# Reading a nanobody interface on a Frankiaceae helicase

The starting design is a 114-residue nanobody that sits mainly against two helical stretches of a helicase from Frankiaceae. The target sequence may be just one domain of that protein.

Target: MNNEPQIAAADRARRRERLEHSVQQLSDAQVQADEDEFRLGLAALREFSHNHGHTRVPDGQLDPSGFPLATWVAGQRVAHLEDRLPPARRSALERIPGWQWEPATQR

Starting design: QVQLVESGGGLVQAEGSLRLSCLVSGDVYSLFAAGWYRQAPGKQREFVARIFGRGVTNYADSVRGRFTISKDNSKKTLYLQMGSLQPEDTAVYYCRLFDYYDYWGQGTQVTVSS

Modelled complex:
């Protein structure tokens, strides 16, 4: 038998609602920042592919604006390996000419 | 269907200024991220400036301090204010939308005479 007073249940409901609102606001900001970075990485990788004819980005490589392209590419490959890459992002990367999920070792 | 149309190019004397505009039409995210690129005759297309959805900006070293990128989300318009122009800034300038698909404008000619 549940003996919780009506007042205590109402207090828990109000606290949960405030928490859910705060989590949603942080989640929205994180989602926007994550999407900005992904779209920038795509643009940088497209330019690299256009200029070099492949996507074997050397370790430490930046794009012309200083974006850490090599690190970002490695992160996408790791996310894919760990099945954390959303299908839309996987498809966008696969449309880039010369994209390989597991490229040959660079000499 | 997303379309980008540049305007504001033309002939200007060295040390002069121009303001480029890029009207974005079609179904585009309200906090779009976009940029400007340029291509001089016989050269590869190069990055000039970009602005993120949250308003953070980046510039190529060659234009830093002389060019300012901005946008008006309500008008869906991207701008490039170009100051202290030099002959080496002569190029066709393109706007680009950073998206899961690659969108480019048709370009506008900027010619800087000595």
């Amino acid at each position: 038998m549940n003996n919780e007073p009506q007042i205590a249940a109402a207090d828990r409901a109000r606290r949960r609602e405030r928490l859910e609102h705060s989590v949603q606001q942080l989640s929205d900001a994180q989602v926007q920042a994550d999407e900005d970075e992904f779209r920038l990485g795509l643009a940088a990788l497209r330019e690299f592919s256009h200029n070099h004819g492949h996507t074997r980005v050397p370790d430490g490589q930046l794009d012309p604006s200083g974006f850490p392209l090599a690190t970002w590419v490695a992160g996408q490959r790791v996310a894919h390996l760990e099945d954390r890459l959303p299908p839309a992002r996987r498809s966008a990367l696969e449309r880039i000419p010369g994209w390989q999920w597991e490229p040959a070792t660079q000499r | 269907q997303v379309q980008l149309v540049e305007s504001g190019g033309g002939l200007v004397q060295a040390e002069g200024s121009l303001r480029l505009s890029c009207l974005v039409s079609g179904d585009v995210y309200s906090l779009f991220a976009a940029g400007w690129y340029r291509q001089a005759p016989g050269k590869q297309r190069e990055f000039v400036a970009r602005i993120f959805g949250r308003g953070v900006t980046n510039y190529a070293d060659s234009v830093r301090g002389r060019f300012t990128i901005s946008k008006d989300n309500s008008k869906k318009t991207l701008y490039l204010q170009m100051g202290s122009l030099q002959p080496e800034d002569t190029a066709v300038y393109y706007c680009r939308l950073f998206d899961y698909y690659d969108y480019w404008g048709q370009g506008t000619q900027v010619t800087v005479s000595s």

Every structure and every verdict on binding here is computed, not measured. Numbering runs sequentially along each chain and follows no antibody scheme.

The binder's CDR3 loop places Y100 among the target's E35, F38, R39, A88, R89 and A92, while D99 and D102 form salt bridges with target R39 and R46. CDR2 lies over target D36 and L40, CDR1 reaches Q32, and the framework meets E47.

Each candidate is compared with the baseline, the best design up to that point. Substituted residues always belong to the binder.

## CDR2 and CDR3

Candidate 1: what does G53E+R96L, in CDR2 and CDR3, do to the starting design?

Prediction: It ranks about level, so the baseline stays. G53 only grazes target D36, whereas E53 hydrogen-bonds to target Q32. R96 lies against target A43 and pairs with E47, but also sits near the like-charged R46. Leucine gives up both the attraction and the repulsion, so gains and losses may cancel.

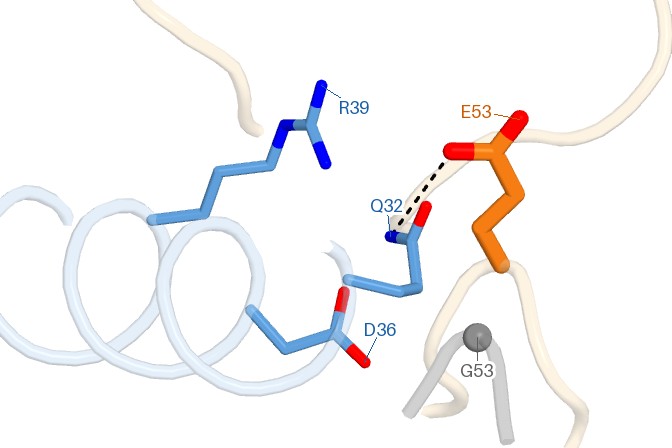
G53E beside target Q32, D36 and R39, with the old side chain gray, the new one orange and target residues blue. Throughout, dashed lines are the polar contacts of just the one model drawn; the description keeps to bonds found in a majority of the models.

Candidate 2: how does G53I+Y100S, in the same loops, fare?

Prediction: It is expected to be a far weaker binder, with no reliable placement on the target. Y100 hydrogen-bonds to target E35 and R89 and packs between the helices, a span serine cannot cover. That loss is the likely cause, although I53 also adds bulk near target D36.

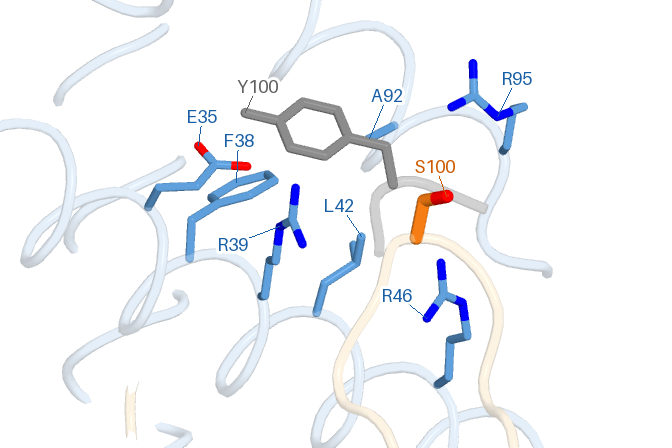
Y100S with target E35, F38, R39, R46 and R95.

## The target surface from R39 to E47

Candidate 3: what follows from A33L+F98E, in CDR1 and CDR3?

Prediction: This pair ranks higher and becomes the baseline. A33 has no lasting contact, but the longer L33 reaches target R39. E98 rests on target A43 as phenylalanine did, and brings negative charge to an arginine-rich surface. Either substitution could supply the gain, which comes despite binder R50 losing its salt bridge to target D63.

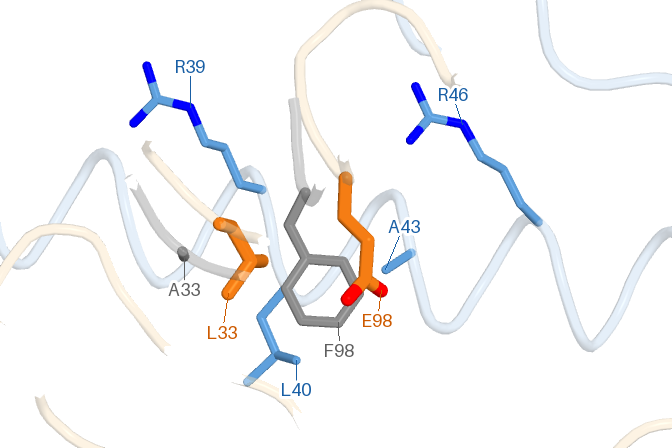
F98E and A33L with target R39, L40, A43 and R46.

Candidate 4: what happens when R50Q+R96H replaces arginines in CDR2 and CDR3?

Prediction: A much weaker binder is expected. R50 packs against target L40 and hydrogen-bonds to S65, while R96 pairs with target E47. Neither shorter replacement holds a contact, and the nanobody shifts position. Candidate 1 tolerates losing R96, which casts suspicion on R50Q without isolating it.

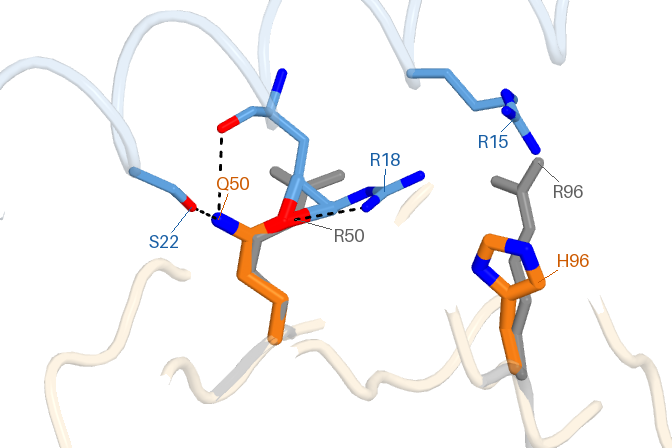
R50Q and R96H with target R15, R18 and S22, the old binder laid onto the new pose.

Candidate 5: where does L33Y+D99Y, adding tyrosines to CDR1 and CDR3, rank?

Prediction: Far lower, and no dependable pose emerges. Both original residues touch target R39, and D99 also balances its charge. Two large neutral rings remove that salt bridge and may crowd the helix.

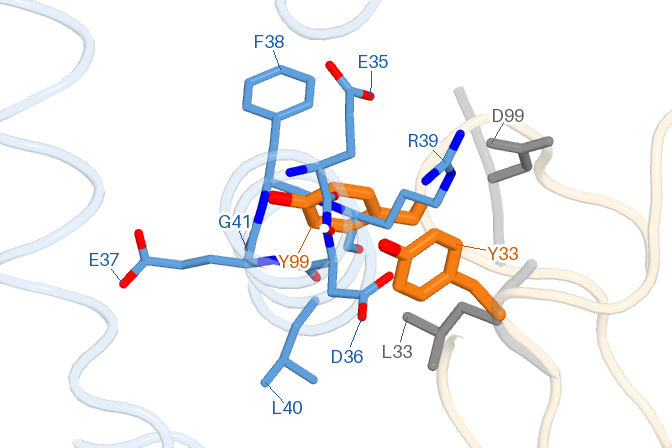
D99Y and L33Y, laid onto the earlier pose, near target D36, R39 and L40.

Candidate 6: what comes of G55D+E98F, which adds an acid to CDR2 and restores the CDR3 phenylalanine?

Prediction: The candidate ranks lower. Position 55 makes no steady contact in either form, and position 98 still meets target A43. Binder F32 and L33 lose their packing against target R39, though Y29 gains some there. The result fits a preference for glutamate at 98, but G55D could also restrict its loop.

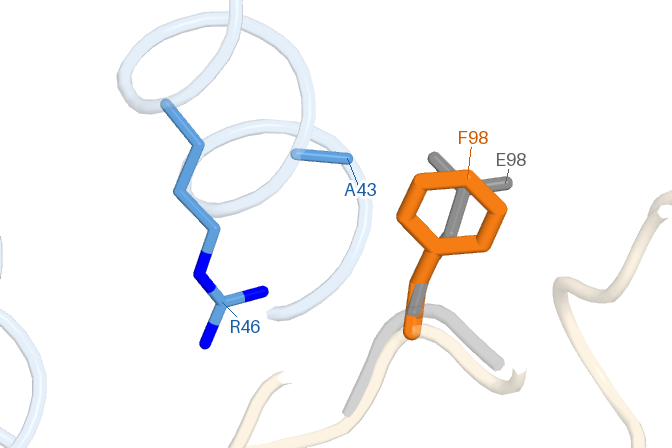
E98F beside target A43 and R46.

## The CDR2 flank and the CDR3 loop

Candidate 7: how does N58Y+Y100E, in CDR2 and CDR3, compare?

Prediction: It ranks far below the baseline and has no convincing bound arrangement. N58 has no steady contact to lose. Glutamate at 100 might seem suited to the nearby target arginines, but it lacks the ring that packs against F38 and A92, and it could repel E35.

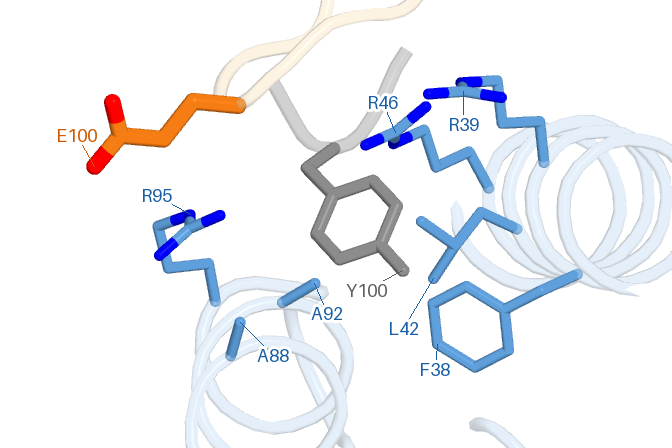
Y100E, laid onto the earlier pose, with target F38, R39, R46, A92 and R95.

Candidate 8: what is the effect of F52V+D102K, again in CDR2 and CDR3?

Prediction: This is expected to be a much weaker binder, and its position on the target is unresolved. F52 covers target D36 and L40, where valine offers less surface. D102K turns a salt-bridge partner of target R46 into a like charge, a plausible source of the damage.

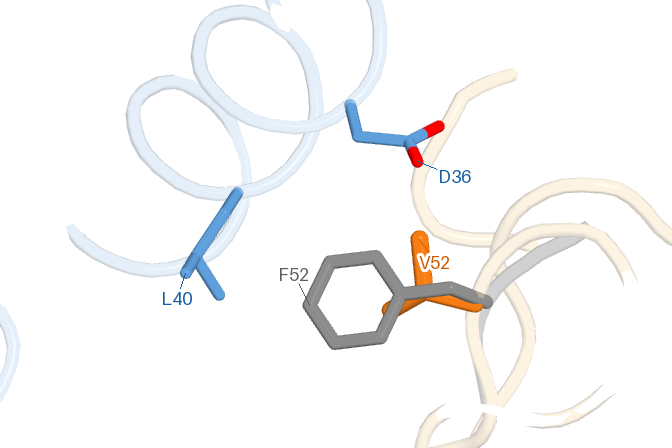
F52V, laid onto the earlier pose, beside target D36 and L40.

Candidate 9: what about F52I+V56I, both within CDR2?

Prediction: It is expected to be a stronger binder and takes over as the baseline. I52 merely brushes target L40, and position 56 stays out of steady contact, so the benefit appears indirect. Binder F32 now packs against target D36 and L40, and E98 forms a salt bridge with R46, while L33 leaves R39. Removing the ring at 52 may make room for F32, though neither substitution is tried alone.

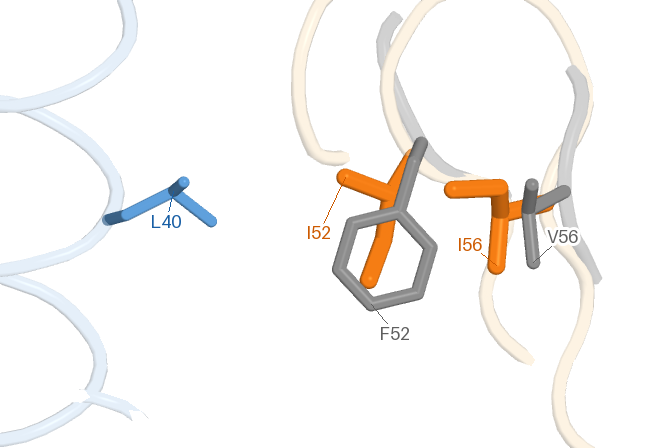
F52I and V56I near target L40, the old binder laid onto the new pose.

## CDR1 and the acidic stretch of CDR3

Candidate 10: how does Y29F+E98D, trimming side chains in CDR1 and CDR3, turn out?

Prediction: It ranks lower. In the baseline, Y29 hydrogen-bonds to target Q32 and D36 and packs along Q32, E35 and R39. Phenylalanine, lacking the hydroxyl, keeps none of this. D98 retains both the A43 contact and the R46 salt bridge on the target, making the missing hydroxyl the likelier explanation.

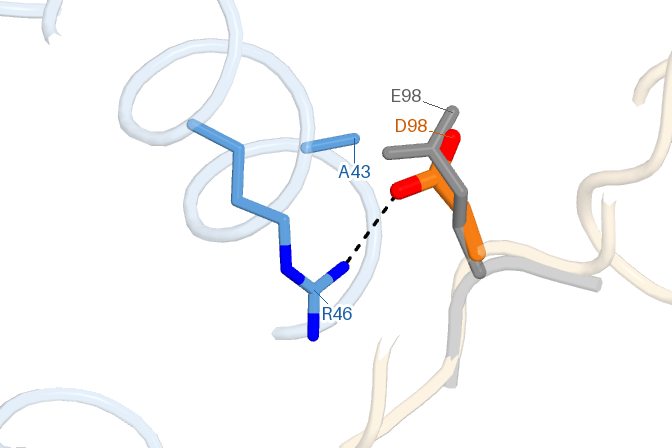
E98D beside target A43 and R46.

Candidate 11: what results from F32Y+Y101R, in CDR1 and CDR3?

Prediction: The ranking falls steeply, and no trustworthy pose remains. Binder F32 fits against target D36, R39 and L40, where an added hydroxyl may lack room. Y101 packs against target R95 and hydrogen-bonds to it, so arginine would set one positive charge beside another.

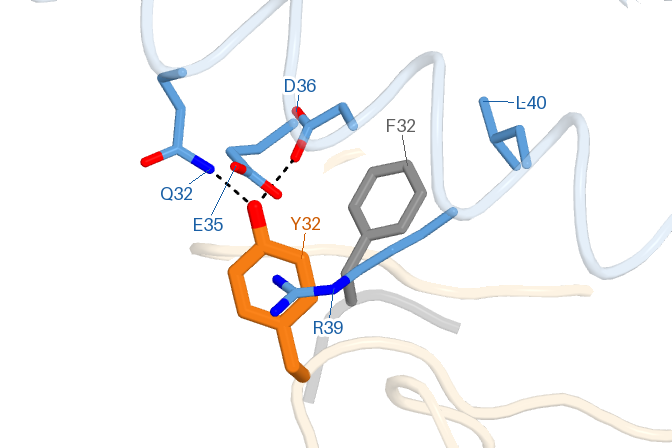
F32Y with target Q32, E35, D36, R39 and L40.

Candidate 12: what does D99W+D102Q, neutralizing two CDR3 acids, do?

Prediction: A far weaker binder is expected, with no settled placement. Tryptophan cannot replace the salt bridge from D99 to target R39. D102 now only packs against target R46, but its charge may still help near that arginine.

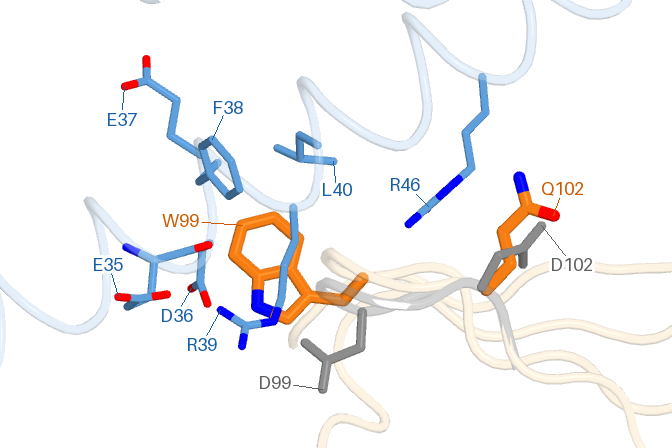
D99W and D102Q, laid onto the earlier pose, near target R39, L40 and R46.

Candidate 13: where does Y101N+D102S, at the end of CDR3, land?

Prediction: It ranks much lower. N101 still hydrogen-bonds to target R95 and S102 still touches R46. The ring's packing on R95 disappears, as does binder D99's packing on target R39. These modest changes do not fully explain so large a drop, though the lost negative charge may contribute.

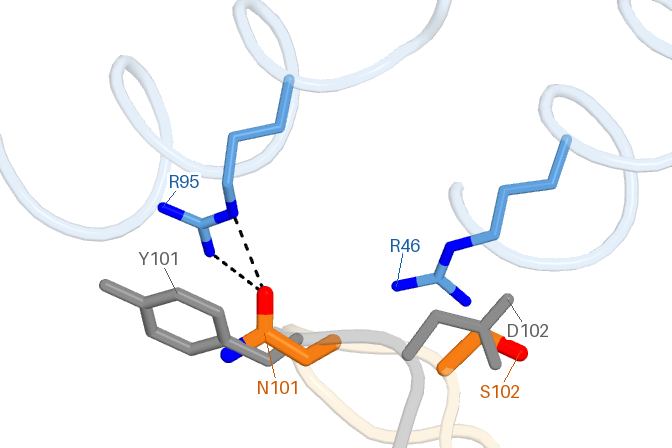
Y101N and D102S beside target R46 and R95.

Candidate 14: what if D99L+Y101E moves a negative charge along CDR3?

Prediction: The design is expected to be a much weaker binder and finds no reliable pose. Leucine forfeits the salt bridge to target R39. Glutamate could in principle pair with target R95, but it removes the ring lying against that arginine. Where the charge sits seems to matter, since the net charge is unchanged.

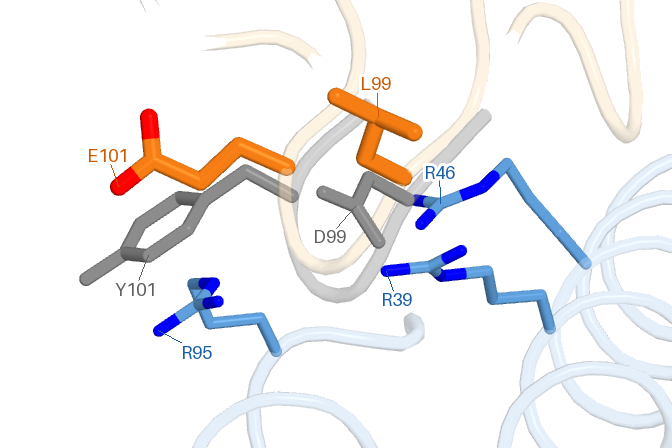
D99L and Y101E with target R39, R46 and R95.

## The aromatic residues of CDR1 and CDR3

Candidate 15: how does Y100S+Y101F, altering both CDR3 tyrosines, perform?

Prediction: It falls far down the ranking, without a credible pose. Serine again cannot fill the space between the target's helices, and F101 keeps a ring but has no hydroxyl to offer target R95. The resemblance to candidate 2 points toward Y100S.

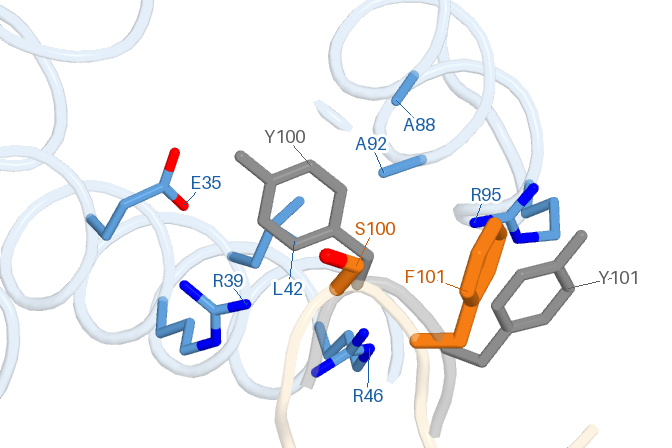
Y100S and Y101F, laid onto the earlier pose, with target E35, R39, R46, A92 and R95.

Candidate 16: what happens when F32N+E98Y takes a ring from CDR1 and adds one to CDR3?

Prediction: It is expected to be a weaker binder. N32 loses the phenylalanine's contacts with target D36, R39 and L40, although binder L33 picks up the first two. Y98 packs against target L40 and A43 but surrenders the R46 salt bridge. The new packing apparently does not repay these losses.

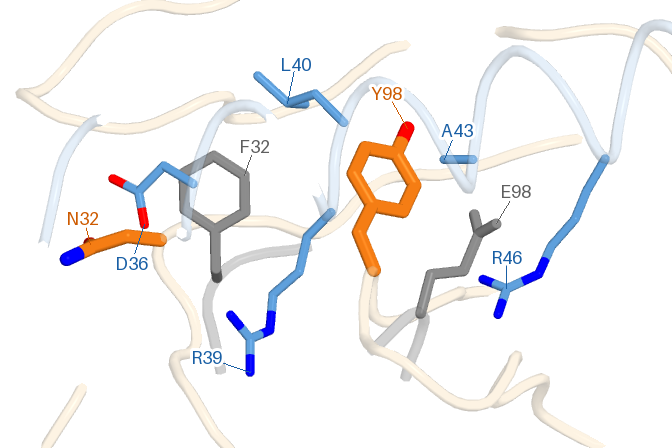
E98Y and F32N with target D36, R39, L40, A43 and R46.

Candidate 17: how does F32L+Y100W, shrinking a CDR1 side chain and enlarging one in CDR3, rank?

Prediction: Much lower, with no dependable placement. Leucine offers less flat surface to target D36, R39 and L40. Tryptophan is aromatic, but its shape probably cannot reproduce Y100's hydrogen bonds to target E35 and R89.

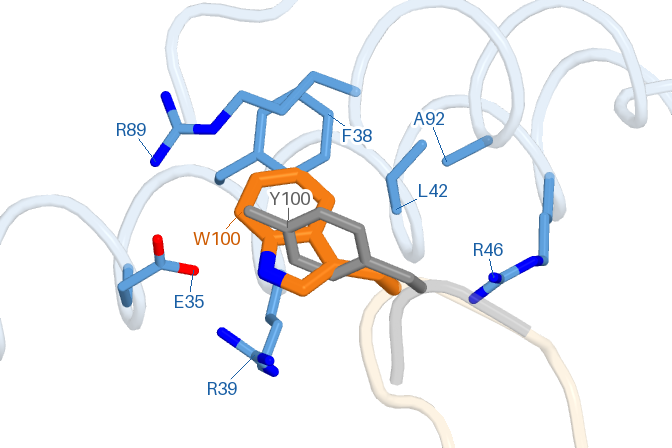
Y100W, laid onto the earlier pose, with target E35, F38, R39, R89 and A92.

Candidate 18: what does F32W+Y100Q do at those same positions?

Prediction: It is expected to be a far weaker binder, and its pose is undetermined. Tryptophan may overfill the site beside target L40. Glutamine can hydrogen-bond but lacks tyrosine's broad face for packing against target F38 and R39.

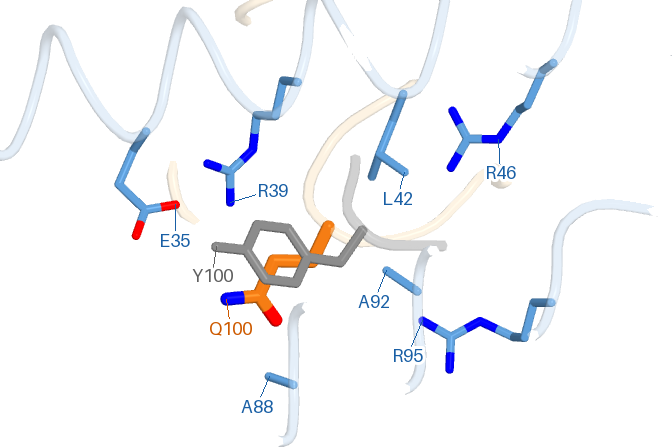
Y100Q, laid onto the earlier pose, with target E35, R39, R46, A92 and R95.

Candidate 19: what follows when Y29F+Y100L removes hydroxyls from CDR1 and CDR3?

Prediction: The pair ranks far lower and yields no convincing pose. F29 has no hydroxyl for target Q32 or D36, and L100 has none for target E35 or R89. Candidate 10 keeps a pose despite Y29F, which suggests Y100L does the greater harm.

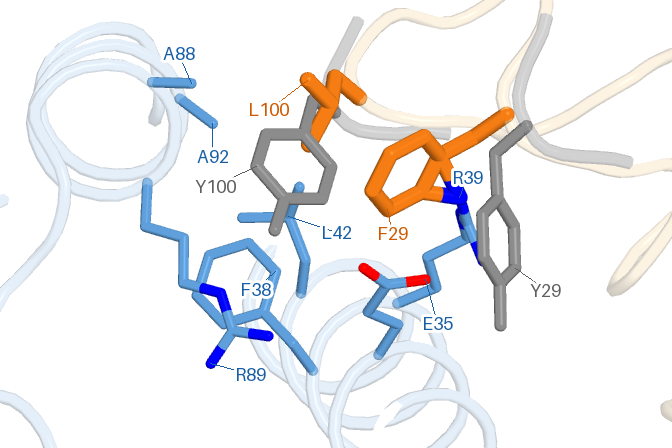
Y100L and Y29F with target E35, F38, R39, R89 and A92.

## The whole interface

The best design is candidate 9, which carries A33L+F52I+V56I+F98E. It ranks higher than the starting design, and its interface is predicted with confidence.

Final design: QVQLVESGGGLVQAEGSLRLSCLVSGDVYSLFLAGWYRQAPGKQREFVARIIGRGITNYADSVRGRFTISKDNSKKTLYLQMGSLQPEDTAVYYCRLEDYYDYWGQGTQVTVSS

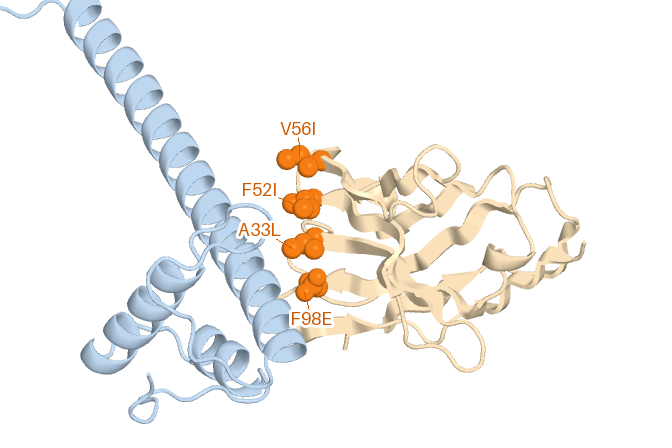
The final complex, with the target pale blue, the binder pale orange and side chains that differ from the start as orange spheres.

The predictions favor a binder built around tyrosine at 100, packed between the target's helices and hydrogen-bonded to E35 and R89. Around it they favor acids facing the target's arginines: E98 pairing with R46, D99 pairing with R39, and D102 resting against R46. Y101 supplies both a ring and a hydrogen bond for target R95.

In CDR1, they favor tyrosine at 29 for target Q32 and D36, phenylalanine at 32 against D36, R39 and L40, and leucine at 33, which ends up on L40. Isoleucines at 52 and 56 appear to help indirectly, as a pair.

Because substitutions always come in pairs, preferences at single positions remain inferences. The predictions argue against replacing Y100 or Y101, putting bulky neutral residues at 99, stripping the hydroxyl from Y29, or pointing positive charges at the target's R46 and R95.